The target is a thiamine-binding protein domain-containing protein, and the sequence used here may cover just one domain of it.

Target sequence: MTVIALLSVAPVIEDSMSEEVAKAVDALEAYDVEYETNPMGTVIEAEDADELFAAAQAAHEAVDGDRVSTVLKIDDKRGRDVSAEQKVDAVEDHLGRPATNTTRN

The site consists of a β-strand, the loops at either end of it and a neighbouring helix. The binder is a 90-residue minibinder.

Starting design: SIYDDFGAEYVDDLYERALEEAAEFAREAAEENGKENSVLAVVYMERNSKGKVLFSLFVYTSKALFYAEGDSNEISDVLEVYKKAAAALQ

Predicted complex (target, then binder):
Amino acid sequence: MTVIALLSVAPVIEDSMSEEVAKAVDALEAYDVEYETNPMGTVIEAEDADELFAAAQAAHEAVDGDRVSTVLKIDDKRGRDVSAEQKVDAVEDHLGRPATNTTRN
Amino acid sequence: SIYDDFGAEYVDDLYERALEEAAEFAREAAEENGKENSVLAVVYMERNSKGKVLFSLFVYTSKALFYAEGDSNEISDVLEVYKKAAAALQ
């Protein structure tokens, strides 16, 4: 069973968040998850919710700040093993073209 | 960053809007998800300067929208709520 999530951890600060986000992402290495960071967050694939929540908590706690806000959006496909890449592939199959327009520039 | 224009007040307002948008997204996903064995969930967690963790949890399925909020000393409390909500769909 595969659980897919989008994790966003952000300290509430006025400066660049990149250093603190890097700490959150680095914390994921201790867990049995696969991840890939993008501009809006980090996509995580985990075998179950136990590992996912443990990884998300560690990422949340790795960020320094007086206030740290974390969003974890979970897609739990019960009884199916669906990768994050396969979810994108399914959209592109219906769309009939890549789900991006940045290569046109 | 989004924080630099309006400080903590703006970030608090953004947080509340994120919760409202998550709830709306989940309602729309539940309507589309009525044909699948899928559980969509959104968890918001916030740690304040005293180390207390606040959470909001939305769980969306083809049959129901479940919402819980509170404070927690451990992620396991949030996970247990998620598991109970998800198990109700079996």
């Amino acid at each position: 069973m595969t659980v897919i999530a989008l994790l966003s951890v952000a300290p509430v600060i006025e400066d660049s968040m990149s250093e603190e986000v890097a700490k959150a992402v680095d914390a994921l290495e201790a867990y049995d998850v696969e991840y890939e960071t993008n501009p809006m967050g980090t996509v995580i694939e985990a075998e179950d919710a136990d590992e996912l929540f443990a990884a998300a908590q560690a990422a949340h706690e790795a960020v320094d700040g007086d206030r740290v806000s974390t969003v974890l959006k979970i897609d739990d496909k019960r009884g199916r093993d669906v990768s994050a890449e396969q979810k994108v592939d399914a959209v592109e199959d219906h769309l009939g073209r890549p789900a991006t327009n940045t290569t046109r520039n | 960053s989004i924080y630099d224009d309006f400080g903590a007040e703006y970030v608090d307002d953004l947080y509340e809007r994120a919760l409202e948008e998550a709830a709306e997204f989940a309602r729309e996903a539940a309507e589309e998800n009525g044909k699948e064995n899928s559980v969509l969930a959104v968890v918001y967690m916030e740690r304040n300067s005293k180390g207390k963790v606040l959470f909001s949890l939305f769980v969306y399925t083809s049959k129901a929208l479940f919402y819980a909020e509170g404070d927690s000393n451990e992620i396991s409390d949030v996970l247990e709520v998620y598991k109970k909500a998800a198990a109700a769909l079996q």

Binder strand 1, from Val39 to Arg47, pairs with the target strand through backbone hydrogen bonds, while binder helix 3 lies against target Ala49, Phe53 and Gln57. All structures and binding effects here, however plausible, are computed rather than measured. Each trial mutates the binder and is compared with the working design, the best one so far.

Trial 1 changes serine 49 to tyrosine and alanine 86 to tyrosine, and scores far below the starting design. Binder Ser49 makes a backbone hydrogen bond with target Asp66, and binder Ala86 grazes target Arg78. The variant cannot be placed reliably on the target. The large rings may crowd the interface, but their effects cannot be separated.

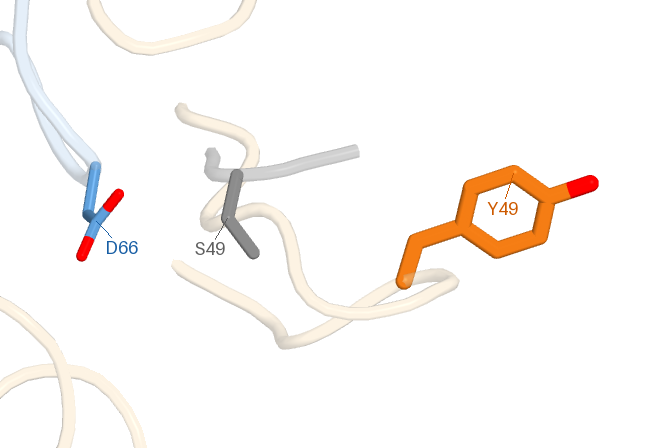
Serine 49 to tyrosine beside target Asp66, with the variant overlaid on the earlier pose; close-ups show old side chains in gray, new ones in orange and target residues in blue. The close-ups each come from a single predicted structure, whose polar contacts are dashed; some don't hold up in repeat predictions, and the text doesn't count them.

Trial 2, aspartate 12 to glycine with serine 49 to arginine, comes out about level, so the starting design is retained. Binder position 12 has no stable target contact before or after. Arg49 keeps the backbone bond to target Asp66, suggesting that this contact does not require serine.

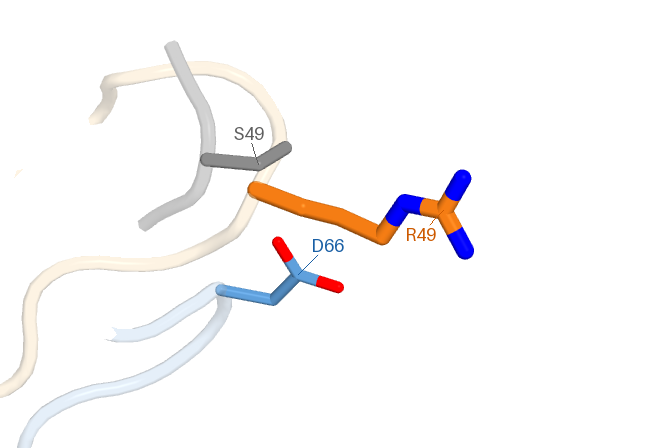
Serine 49 to arginine beside target Asp66.

Trial 3 mutates leucine 79 to tyrosine and tyrosine 82 to methionine, and is predicted to bind far worse. Both original residues rest against target Ala49 and Phe53, and Tyr82 also contacts target Ile74 and hydrogen-bonds to target Asp76. No dependable binding arrangement emerges. Relocating the aromatic ring probably spoils the fit to this largely hydrophobic patch, and methionine lacks tyrosine's hydroxyl.

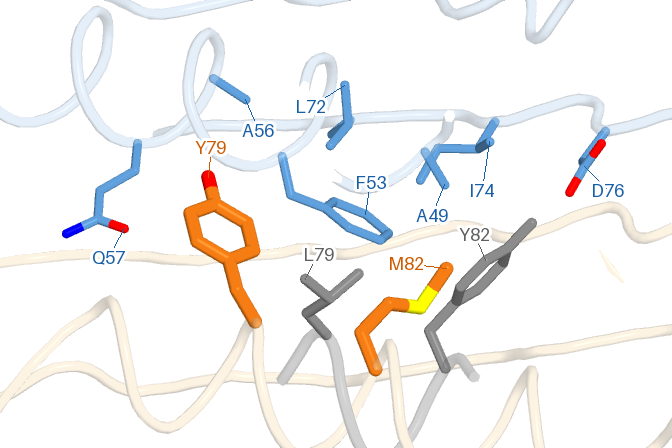
Leucine 79 to tyrosine and tyrosine 82 to methionine, with target residues including Ala49, Phe53, Ile74 and Asp76.

In trial 4, alanine 22 to isoleucine with alanine 64 to glycine comes out ahead in the prediction and becomes the working design. Neither position, in helix 2 and strand 3 respectively, contacts the target consistently before or after. Elsewhere, binder Tyr10 now meets target Arg67, and binder Met45 replaces Arg47 against target His60. Repacking within the binder may adjust its binding face, although neither mutation can be credited alone.

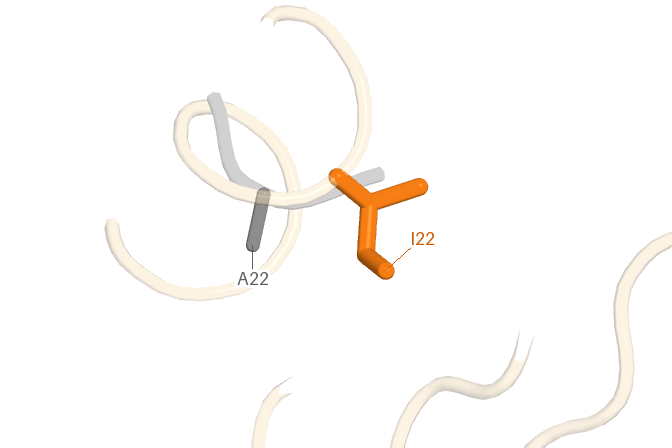
Alanine 22 to isoleucine, with the old binder overlaid on the new pose and no target residue near enough to draw.

Trial 5 combines serine 49 to tyrosine with tyrosine 82 to glutamine and falls far behind the working design in the prediction. Binder Ser49 normally bonds to the backbone of target Asp66, while binder Tyr82 covers target Ala49, Phe53, Ile74 and Asp76. The variant's placement is uncertain. Losing the broad ring at 82 is a plausible cause, but Tyr49 is shared with trial 1 and may also contribute.

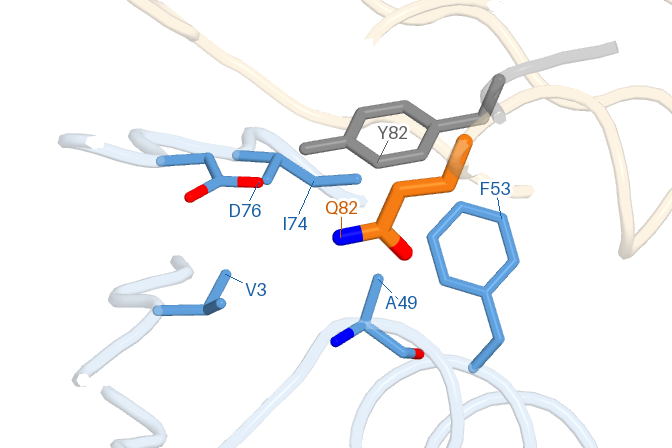
Tyrosine 82 to glutamine, overlaid on the earlier pose, with target Val3, Ala49, Phe53, Ile74 and Asp76.

Trial 6, alanine 41 to tyrosine with arginine 47 to glutamate, is predicted to diminish binding sharply. Binder Ala41 pairs with target Ile74, and binder Arg47 pairs with target Val68 and hydrogen-bonds to the backbone of target Val63. The variant yields no trustworthy complex. Tyrosine may be too large at 41, and glutamate cannot donate a side-chain hydrogen bond to a backbone carbonyl as arginine can.

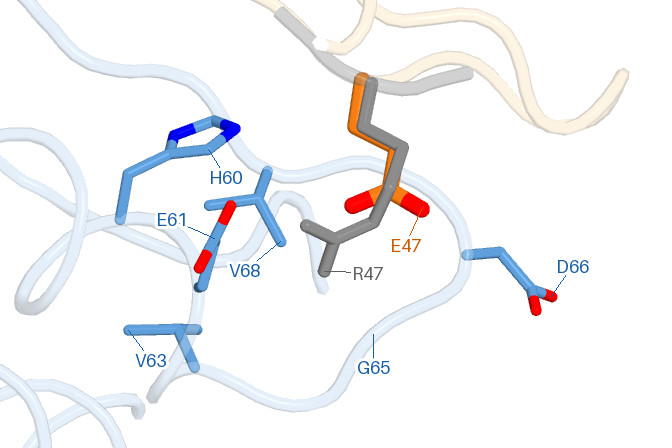
Arginine 47 to glutamate, with target residues including His60, Glu61, Val63, Asp66 and Val68.

Trial 7 changes valine 39 to glutamate and arginine 47 to lysine, and scores far below the working design. Binder Val39 pairs with target Asp76 and leans on target Arg78, so the mutations affect both ends of the paired strand. The new contacts cannot be modelled reliably. Lysine retains the charge but may not reproduce arginine's bond to target Val63, and glutamate may be repelled by target Asp76.

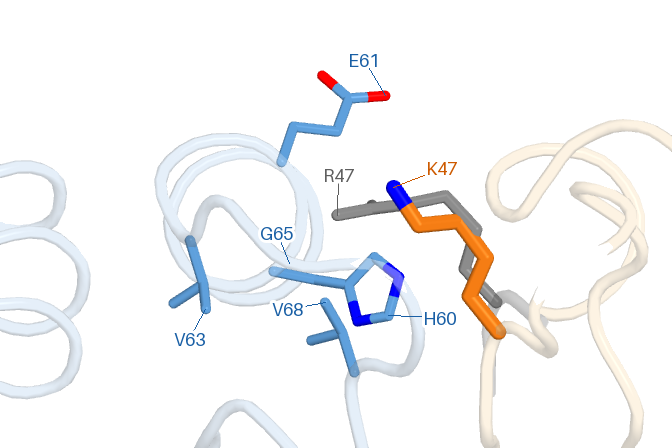
Arginine 47 to lysine, with target His60, Glu61, Val63, Gly65 and Val68.

In trial 8, lysine 35 to aspartate and asparagine 37 to aspartate are together predicted to boost binding, and both are carried forward. In this binder loop, Lys35 has no lasting target contact, whereas Asp35 forms a salt bridge with target Arg80. Binder Asp37 preserves the backbone bond to target Arg78. Negative charge appears to suit this basic stretch of the target, though neither mutation is tested alone.

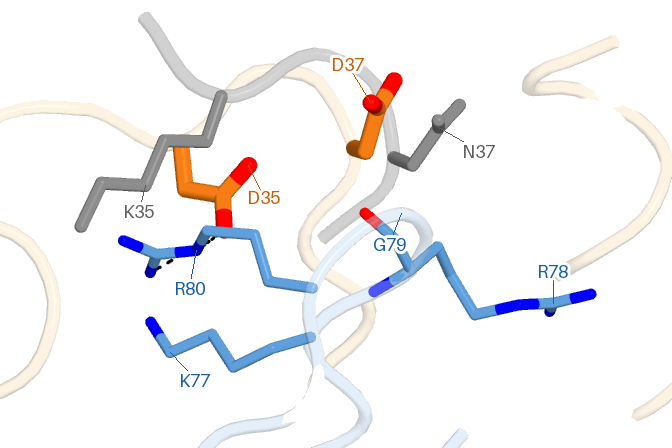
Lysine 35 to aspartate and asparagine 37 to aspartate, with target Lys77, Arg78, Gly79 and Arg80.

Trial 9, phenylalanine 25 to leucine, is predicted to bind worse. From binder helix 2, Phe25 lies across target Lys73, Ile74 and Asp75, while leucine makes no persistent contact. Hydrophobicity alone seems insufficient here, and the ring's reach and flat surface probably matter.

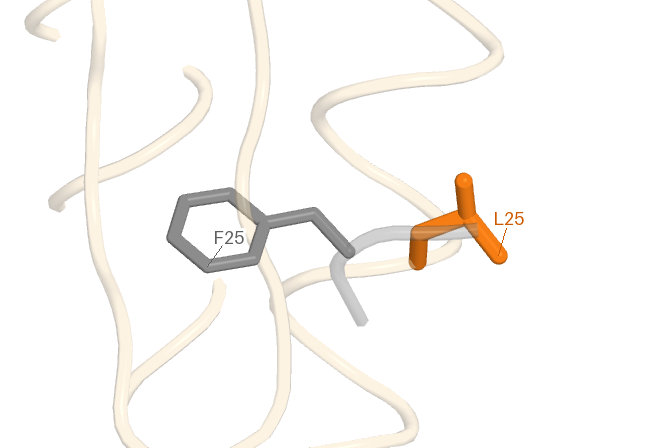
Phenylalanine 25 to leucine, with the old binder overlaid on the new pose and no target residue near enough to draw.

Trial 10 pairs valine 39 to asparagine with valine 78 to glycine and comes out behind in the prediction. Binder Asn39 keeps valine's contacts with target Asp76 and Arg78, but binder Gly78 loses most of the contact with target Phe53. Reduced hydrophobic cover could explain the result, as could glycine's poor fit to a helix or asparagine's to a strand.

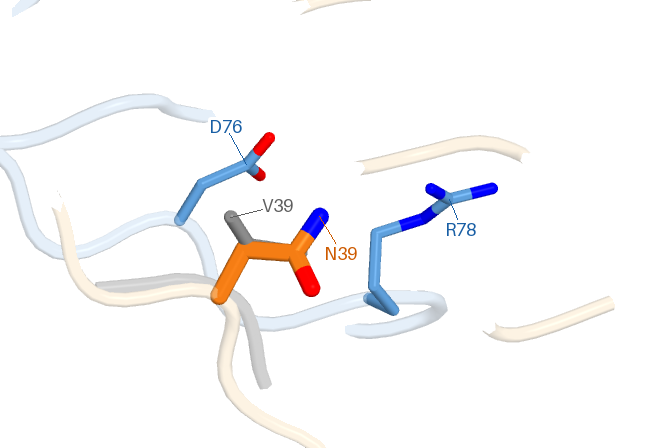
Valine 39 to asparagine, with target Asp76 and Arg78.

Trial 11, valine 39 to asparagine with tyrosine 44 to isoleucine, scores below the working design. Both positions keep their partners, with binder Ile44 still against target Val71. However, binder Met45, Arg47 and Leu79 lose contacts with target His60, Val63 and Asp50, respectively, and binder Glu74 approaches the like-charged target Glu61. These shifts may outweigh contacts gained elsewhere. Asn39, shared with trial 10, is a suspect but is never isolated.

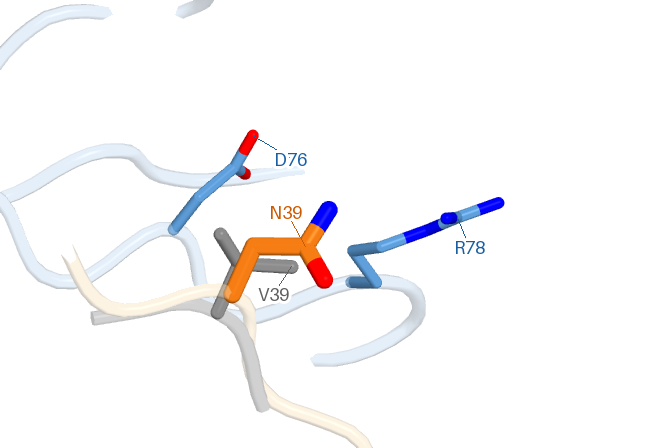
Valine 39 to asparagine in this variant, beside target Asp76 and Arg78.

In trial 12, asparagine 48 to aspartate is predicted to diminish binding. Binder Asn48 only brushes target Asp66 and Arg67, whereas aspartate settles against Arg67, which also gains a salt bridge to binder Glu46. Meanwhile, binder Glu21 loses its salt bridge to target Lys73, and binder Phe25 leaves target Lys73 and Ile74. The local gain seems to cost more along helix 2 than it returns.

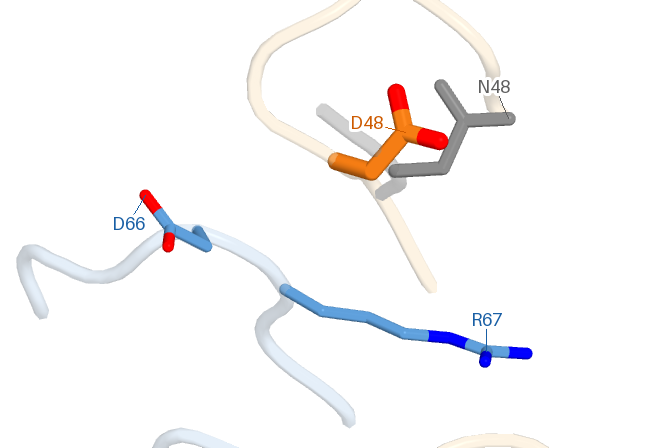
Asparagine 48 to aspartate, with target Asp66 and Arg67.

Trial 13 changes valine 42 to proline and is predicted to bind far worse. Either residue makes only marginal contact with target Leu72 and Lys73, but binder Glu21 and Phe25 lose the same contacts as in trial 12. Proline lacks an amide hydrogen and restricts the backbone, so it probably distorts the middle of the pairing strand.

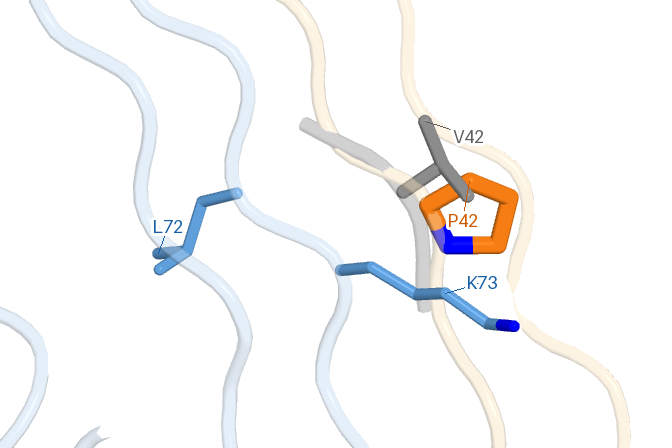
Valine 42 to proline, with target Leu72 and Lys73.

With glutamate 46 to histidine, trial 14 scores below the working design. Histidine, like glutamate, touches and hydrogen-bonds to target Ser69, so the contacts do not explain the result. Losing a negative charge near target Arg67 is one possible cause.

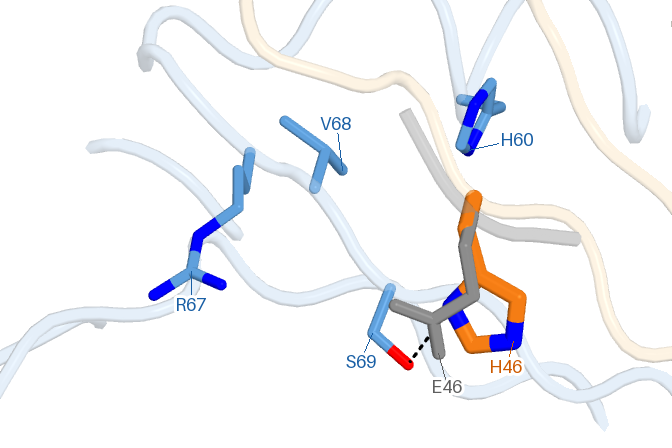
Glutamate 46 to histidine, with target His60, Arg67, Val68 and Ser69.

Trial 15, aspartate 37 to glycine with isoleucine 75 to glutamate, comes out far behind in the prediction. Binder Gly37 loses the backbone bond to target Arg78. Binder Ile75 contacts target Phe53 and Gln57, whereas glutamate hydrogen-bonds to Gln57 and gives up Phe53. A looser loop and a charge beside the hydrophobic patch may both contribute.

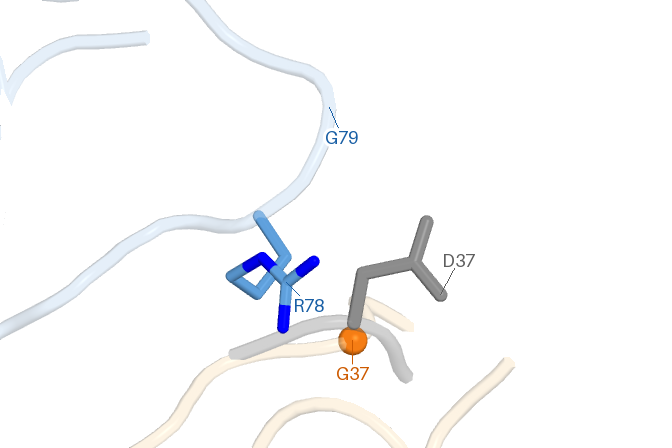
Aspartate 37 to glycine, with target Arg78 and Gly79.

Trial 16, alanine 29 to asparagine, scores above the working design and is kept. Ala29, in binder helix 2, has no regular target contact, and asparagine only just reaches target Asp75. Binder Val39 gains packing against target Asp76, while binder Phe25 loses it against target Asp75. A small adjustment in fit is possible, but the contacts offer no clear explanation.

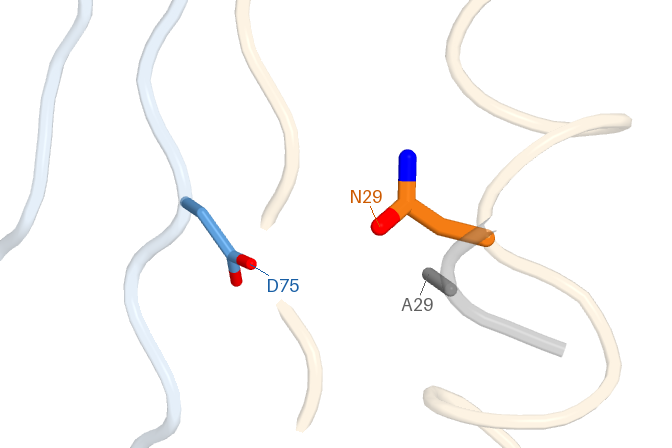
Alanine 29 to asparagine beside target Asp75.

This design is the best overall and is predicted to bind far better than the start, with a confidently modelled interface. It carries alanine 22 to isoleucine, alanine 29 to asparagine, lysine 35 to aspartate, asparagine 37 to aspartate and alanine 64 to glycine.

Final design: SIYDDFGAEYVDDLYERALEEIAEFARENAEENGDEDSVLAVVYMERNSKGKVLFSLFVYTSKGLFYAEGDSNEISDVLEVYKKAAAALQ

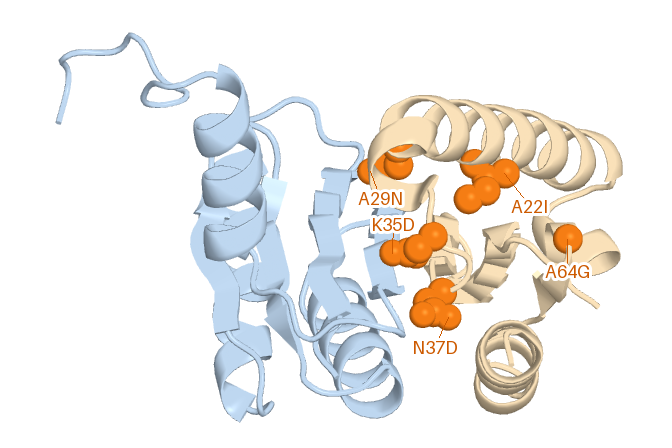
The final complex, with the target in pale blue, the binder in pale orange and side chains that differ from the start as orange spheres.

The predictions favor a binder with a regular strand that pairs with target Val68 to Asp76 through binder positions 39, 41, 43, 45 and 47. The preferred strand keeps a β-branched valine at 39, a small alanine at 41, glutamate at 46 and arginine at 47, although only the preference at 46 is tested alone. Beside it, hydrophobic residues at binder positions 75, 78 and 79 and a tyrosine at 82 suit the patch around target Phe53, and an aromatic ring at binder position 25 reaches target Lys73 and Ile74. Aspartates at binder positions 35 and 37 complement target Arg80 and Arg78. Binder Asn29 and the pairing of Ile22 with Gly64 are also favored despite little or no direct contact.

The predictions disfavor proline within the pairing strand, leucine at binder position 25 and aspartate at 48. Paired mutations also caution, less conclusively, against tyrosine at 49, replacing Tyr82 or Arg47, and putting glycine or a charge against target Phe53. A new contact appears worthwhile only when the strand pairing and the packing of both flanking helices largely survive it.